# A helical minibinder against a nitroreductase

The starting design was a 68-residue helical minibinder that laid its second and fourth helices across several strands and an adjoining loop of its target, a nitroreductase.

Starting design: MSLREIYDELASLYESGKFREGNLFLMKANKEYGLLKRIYDKNKSEEDKKTIQMLHELVLKNHIKQMQ

Target sequence: MTKRRHGVQHYRPPPDGGRRRLARLCVVLFRMGLGPVLGRGLLLLHHTARTDGRLRHTPLEVTAYDAERGSWILASPADAPWFLDLLAVPLTTVQVGNRHYAVTAHFPEADEAAEILARHLTGGARRACAAGGVAENADARPHRRTGDLPALVCLDAAPGQRLP

Structure prediction before any mutation:
């Protein structure tokens, strides 16, 4: 019995600009009121850049939505610019489909984060959305854990501003 | 300074119309909220929860107005 792994593709890296252009397309779709085409697995985060105070829009893949808490759960590389911006400026808005929500970013401690990951990775289907490859947190998706856990952020909506 | 006093200040800023972009209001709201985060994590009274809900509603109202 021979154990084989797939060979590495020599031609697979996309052009540096292609992924960025696709992310800009997602932003345009949200802004034009075509957010429903992107589904509920993608949200548009409005975040304030720590460096210059400019408002930025970043499409992000939703790992899970906790309906009881009214929270979108996102995973991030810990050094992602949008994640660091949310650490500094946690009160903001997001767009999901054509609806806008005010949210407060909550950064769970290690124990809570592990419980959230266990609940949503083992019991729930992780959904790949059509635009998942363009999301700024696409590389943070857990595939198989070998030592690194993604940083989590929960975007908590107020009661009455939850997804229908 | 209390959570309600911070809400009242931000509500006054919203009613004044002196903000131009959601960025200005959002930066102000987060400066005040950043001061409150320690209180929020420690105090989860029903009054504080209601005030946080009112802050969220105000932030959303401001965002929607900027889109118009």

On binder helix 2, Asn23 and Asn30 hydrogen-bonded to the backbone of target Gly53 and Leu91, respectively, while Leu26 and Met27 rested on target Thr92 and Thr48. On helix 4, His56 and His63 hydrogen-bonded to target Thr104 and His100, with Val59 and Leu60 supplying nonpolar contact between them.

All structures and effects on binding described here were computed, and none was tested by experiment. Each design was made from the best one so far, called the parent, and its substitutions were carried forward only where stated.

## I64K+M67F

Binder Ile64 had no stable contact with the target, and Met67 lay against target His100. Judged against the starting design, the I64K+M67F variant's predicted hold was firmer, and it became the parent. Phe67 settled on target Leu55 and His57, and binder Leu55 picked up target Leu91. Lys64 found no lasting partner, which makes the aromatic ring the likelier contributor, although neither substitution was tried alone.

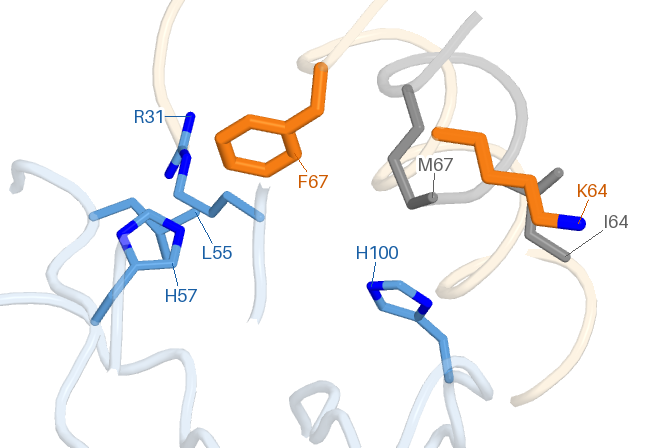
M67F and I64K near target Arg31, Leu55, His57 and His100, with old side chains gray, new ones orange and target residues blue. Dashes in these pictures mark polar contacts in a single prediction; the text goes by what most predictions agree on, which may be fewer bonds.

## H56E

Besides its bond to target Thr104, binder His56 touched target Leu91, Ala102, Val103 and Ala158. Placed in the parent, H56E appeared unfavorable to modeled binding. Glu56 kept only target Ala158, and binder Leu55 lost target Leu91. A carboxylate probably suited this largely nonpolar patch less than a ring that could both cover it and hydrogen-bond.

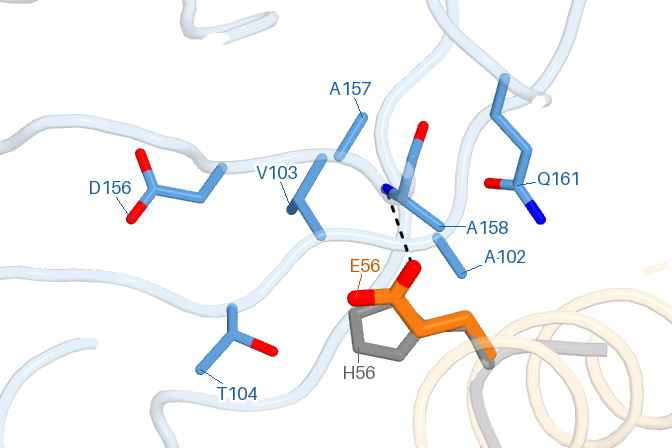
H56E beside target Ala102, Val103, Thr104 and Ala158.

## Q53L+H63T

Binder Gln53 only grazed target Ala158, Pro159 and Gly160, whereas His63 sat among target His46, Thr93 and His100, bonding in this parent to Thr93. When Q53L+H63T was introduced, predicted binding was greatly weakened. No reliable bound arrangement emerged. Threonine may have been too short to replace the histidine, but the effects of the two substitutions could not be separated.

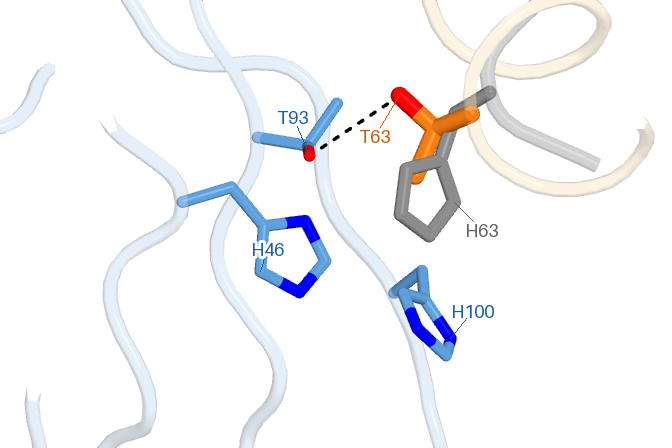
H63T with target His46, Thr93 and His100.

## L26Q+F67S

Binder Leu26 rested on target Thr92, and Phe67 on target Leu55 and His57. The L26Q+F67S variant was computed to bind far less tightly than the parent and could not be placed on the target with confidence. Trading nonpolar side chains for polar ones on both helices at once plausibly removed too much hydrophobic contact.

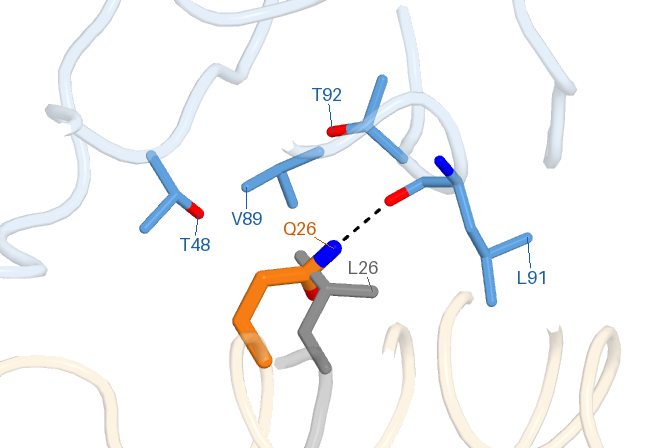
L26Q near target Thr48, Val89, Leu91 and Thr92.

## H56Y

H56Y put a larger ring in place of binder His56, which lay between target Leu91, Ala102, Val103 and Ala158. The prediction for binding was impairment. Tyr56 preserved the hydrogen bond to target Thr104 but lost Val103. The binder also shifted, taking its Leu55 off target Leu91 and its Phe67 off target Leu55. The site apparently depended on ring size as well as hydrogen bonding.

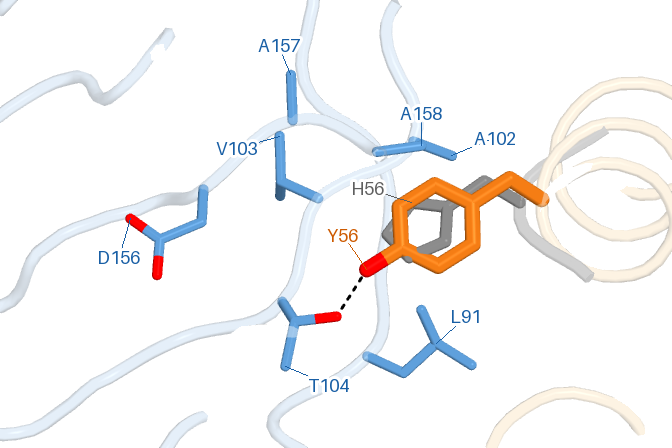
H56Y among target Leu91, Ala102, Val103, Thr104 and Ala158.

## N30F+H56E

Binder Asn30 touched target Val89 and Leu91 and bonded to the latter's backbone, while His56 bonded to target Thr104. With N30F+H56E in the binder, binding was expected to weaken sharply. The model gave no dependable complex. H56E alone had cost less, suggesting that phenylalanine, whose side chain cannot replace the amide's hydrogen bond, added to the damage.

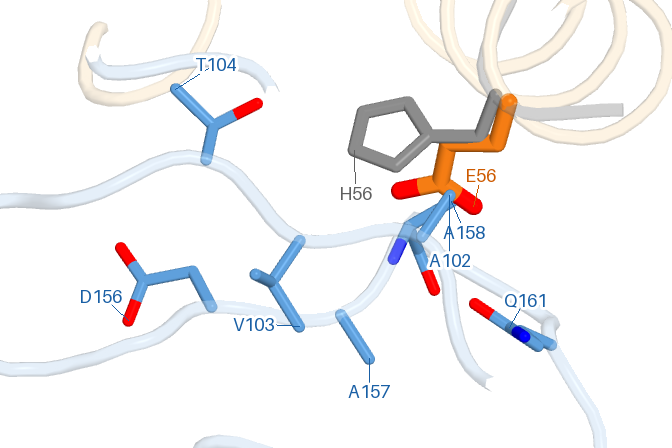
H56E laid onto the parent's pose, near target Ala102, Val103, Thr104 and Ala158.

## Q53F+L55F

Binder Gln53 skimmed target Ala158 through Gly160, and binder Leu55 leaned on target Leu91. Compared with the parent, the Q53F+L55F variant had a looser predicted hold. Phe53 reached target Gly160 and Phe55 still met target Leu91, so the contacts did not explain the decline.

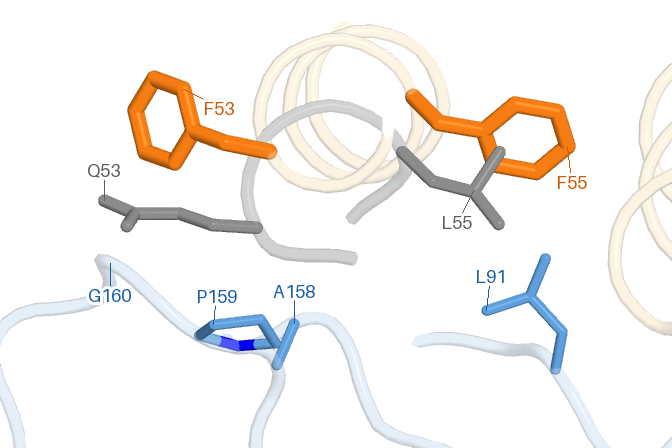
Q53F and L55F with target Leu91, Ala158, Pro159 and Gly160.

## L26E+I52M

Binder Leu26 contacted target Thr92, while Ile52 only brushed target Ala158. L26E+I52M seemed inconsequential for predicted binding, and the parent was retained. Glu26 just reached target Thr48, and Met52 had no consistent partner. Binder Asn23 and Met27 both lost target Thr48, and Asn23 exchanged its packing on target Leu55 for Gly53. Meanwhile binder Tyr33 gained a hydrogen bond to target Thr104, and His63 met target Leu55. These gains and losses may have canceled.

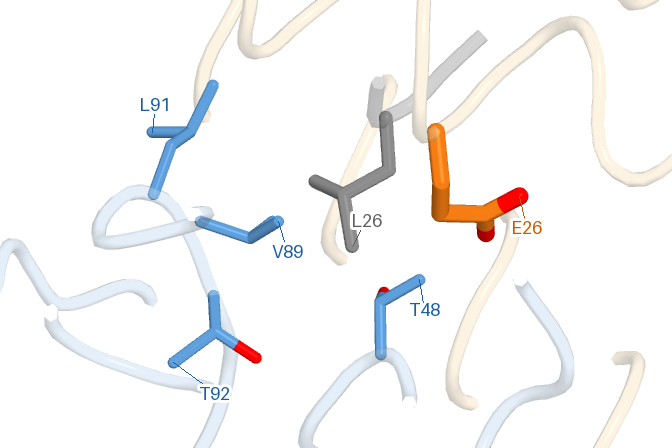
L26E beside target Thr48, Val89, Leu91 and Thr92.

## I52L+F67I

Binder Ile52 lay at the fringe of target Ala158, and Phe67 covered target Leu55 and His57. Introducing I52L+F67I weakened modeled binding. Leu52 made no lasting contact and Ile67 only grazed target Arg31 and His100, though binder His63 gained a hydrogen bond to target His46. The branched isoleucine probably lacked the ring's reach, but a cost from I52L could not be excluded.

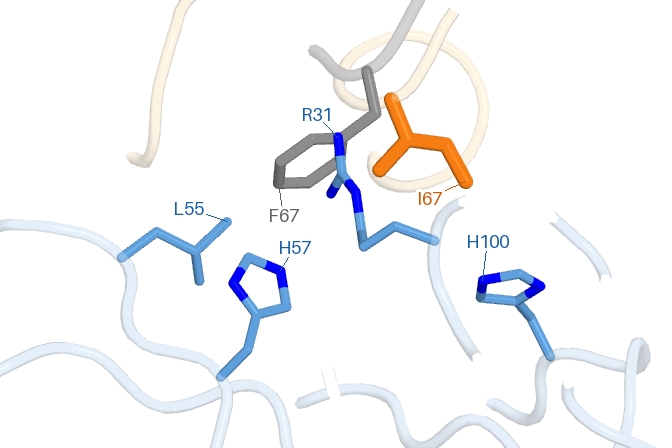
F67I near target Arg31, Leu55, His57 and His100.

## N23D+A29L

Binder Asn23 hydrogen-bonded to target Thr48 and the backbone of target Gly53, and touched target Leu55. Binder Ala29 scarcely met target Leu91. The N23D+A29L complex was predicted to be much less tight than the parent's, and its geometry was uncertain. Aspartate lacks the amide's hydrogen-bond donor and leucine needs more room than alanine, so either could have been responsible.

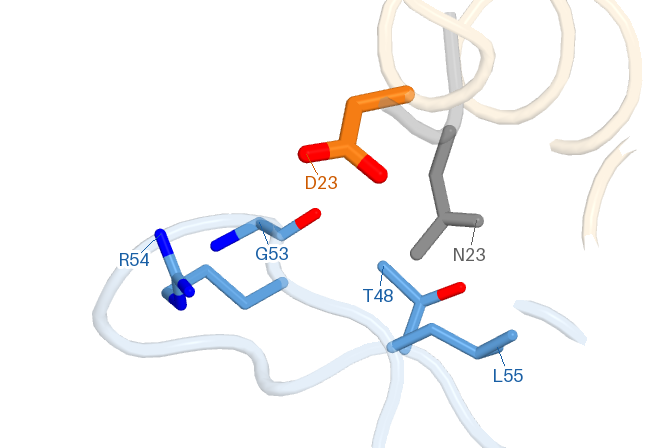
N23D laid onto the parent's pose, beside target Thr48, Gly53, Arg54 and Leu55.

## N30Y+K49L

Binder Asn30 bonded to the backbone of target Leu91, and Lys49 made glancing contact with target Pro159. For N30Y+K49L, the computed result was a severe impairment of binding. No trustworthy placement was found. Tyrosine may have fitted poorly around target Val89 and Leu91, although this pair did not isolate its effect.

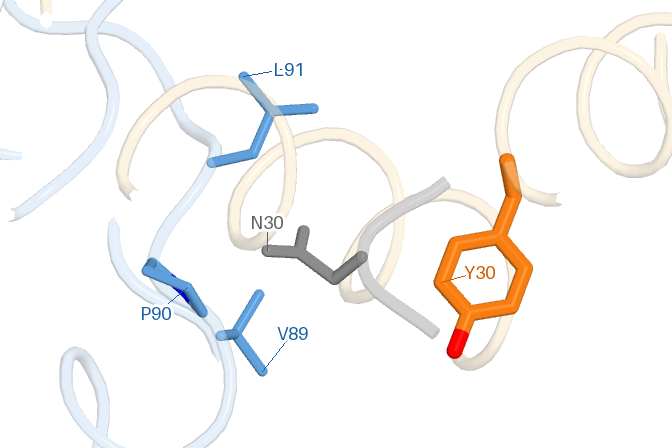
N30Y laid onto the parent's pose, with target Val89, Pro90 and Leu91.

## K49G

K49G removed the side chain of binder Lys49, which only just reached target Pro159. Binding was predicted to weaken. Gly49 had no regular contact, binder His56 lost target Val103, and Phe67 traded target Leu55 for Arg31. Glycine tends to destabilize helices, so a less firmly held helix 4 could account for these distant changes.

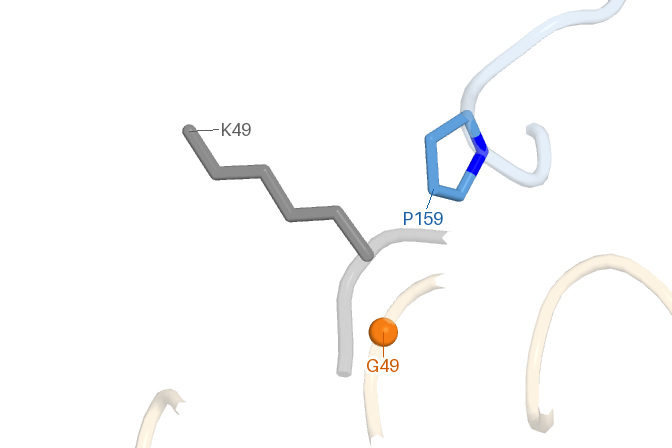
K49G next to target Pro159.

## L26F+A29L

Both substitutions enlarged residues on binder helix 2, where Leu26 met target Thr92 and Ala29 lay just within reach of target Leu91. Against the parent, the L26F+A29L variant's modeled hold was far looser, with no well-defined binding position. Crowding was a possible cause. Both designs containing A29L fared very poorly, but each carried another change.

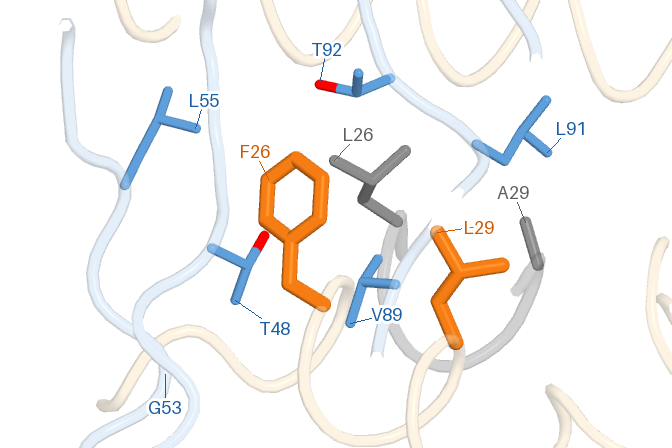
L26F and A29L near target Thr48, Val89, Leu91 and Thr92.

## L26R

L26R replaced binder Leu26, which lay on target Thr92, with a long, positively charged side chain. In the model, it appeared unfavorable to binding. Arg26 hydrogen-bonded to target Thr92 and binder Tyr33 gained target Pro90, so the contacts alone gave no explanation. The new bond may not have repaid the cost of partly burying a bulky charged group.

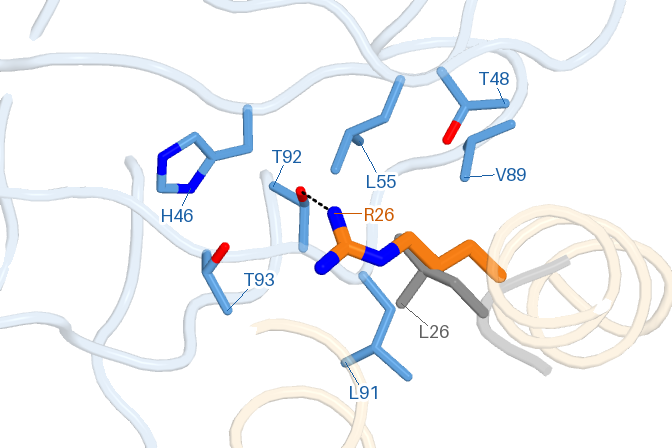
L26R among target His46, Thr48, Val89, Thr92 and Thr93.

## N23L

Binder Asn23 lay against target Thr48 and Leu55, with hydrogen bonds to Thr48 and the Gly53 backbone. When N23L was introduced, predicted binding improved greatly, and this design became the parent, keeping I64K+M67F.

Leu23 rested on target Leu55, and the binder shifted. Its Arg20 gained a hydrogen bond to the backbone of target Asp52, and both Arg20 and Leu24 met target Gly53. In exchange, binder Met27 left target Thr48, and Asn30 gave up target Val89 and its bond to the Leu91 backbone. Replacing the amide's directional bonds with a contact between leucines probably let the binder settle into a better overall fit.

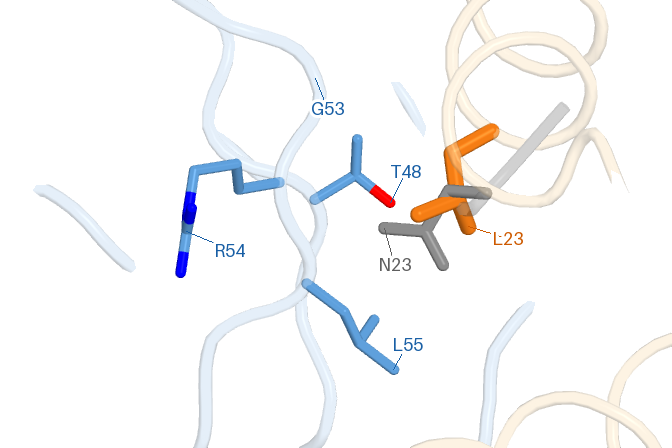
N23L with target Thr48, Gly53, Arg54 and Leu55.

## R20M+H63L

Binder Arg20 now engaged target Asp52 and Gly53, while His63 touched target His46, Leu55, Thr92 and Thr93, hydrogen-bonding to the last. The R20M+H63L variant was computed to bind far less tightly than its parent, and no credible complex resulted. Neither new side chain could form the old hydrogen bond, a likely cost that could not be apportioned between them.

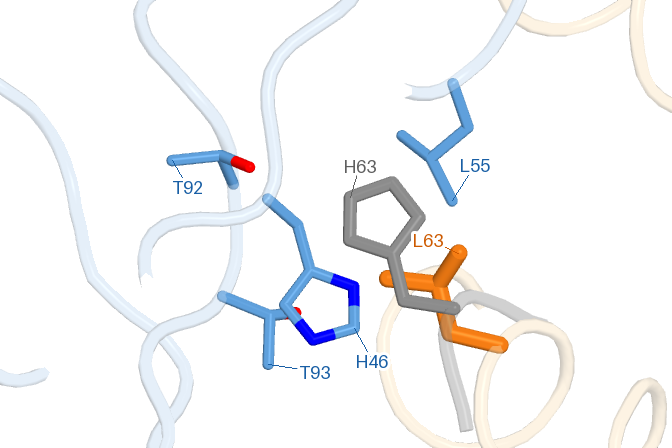
H63L laid onto the parent's pose, among target His46, Leu55, Thr92 and Thr93.

## N30Y

In this parent, binder Asn30 bonded to the backbone of target Ala88 and touched target Pro90. With N30Y alone, the prediction was a large impairment of binding. Tyr30 spread over target Val89, Pro90 and Leu91 and bonded to the Leu91 backbone, while binder Leu55 and Leu60 gained target Leu91 and Tyr101. However, binder Tyr40, His56 and Val59 lost target His106, Val103 and Thr92, respectively. Accommodating the ring seemingly disturbed the fit elsewhere.

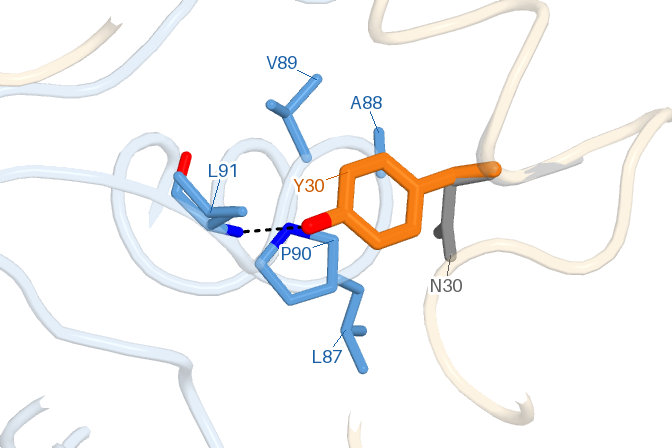
N30Y beside target Leu87, Ala88, Val89, Pro90 and Leu91.

## N30W

N30W put an indole where binder Asn30 had met target Ala88 and Pro90. Binding was expected to weaken. Trp30 lay on target Pro90 and Thr104 without the backbone bond. Binder Leu60 gained target Tyr101, but Arg20, Met27 and Leu36 came away from target Gly53, Arg50 and Pro90, respectively. Bulk again seemed to displace other contacts, though size could not explain why tyrosine had fared worse.

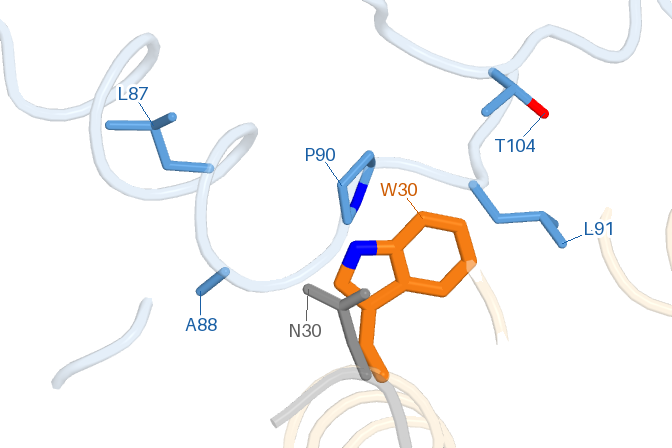
N30W near target Ala88, Pro90, Leu91 and Thr104.

## The final design

The best design overall was N23L+I64K+M67F. It had a confidently modeled interface and was predicted to bind far better than the start.

Final sequence: MSLREIYDELASLYESGKFREGLLFLMKANKEYGLLKRIYDKNKSEEDKKTIQMLHELVLKNHKKQFQ

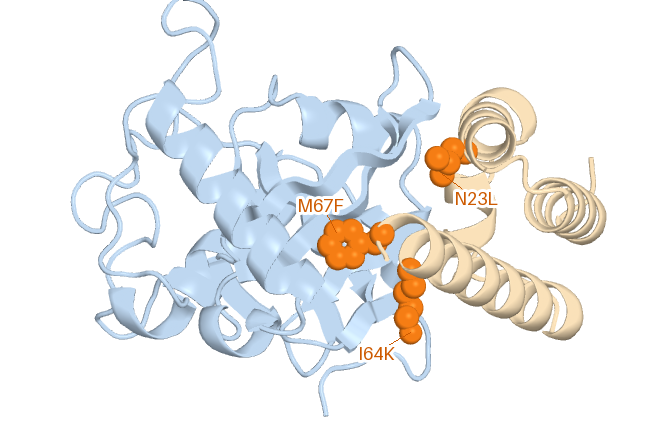
The whole final complex, with the target pale blue, the binder pale orange and the side chains changed by N23L+I64K+M67F as orange spheres.

## What the target wants from a binder

On binder helix 2, the predictions favored leucine at 23 against target Leu55, flanked by polar contacts with the target backbone: Arg20 to Asp52, and a compact Asn30 to Ala88. Helix 3 also contributed, with Leu36 on target Pro90 and Tyr40 hydrogen-bonding to target Thr104 and Asp156, though neither position was varied.

On helix 4, they favored histidines at 56 and 63, which combined ring packing with hydrogen bonds to target Thr104 and Thr93. Between them, nonpolar Val59 and Leu60 covered target Leu91 through Thr93. An aromatic ring appeared preferable at 67, where phenylalanine ended up among target Val27, Phe30, Arg31, Leu44, His46 and His57, with binder Lys64 nearby on target His100. The evidence for positions 63, 64 and 67 came only from paired substitutions.

The predictions argued against aromatic residues at binder position 30, glutamate or tyrosine at 56, arginine at 26, glycine at 49 and, less certainly, leucine at 29. They favored side chains that let both main helices sit well together over those that added local contacts at the expense of the rest of the interface.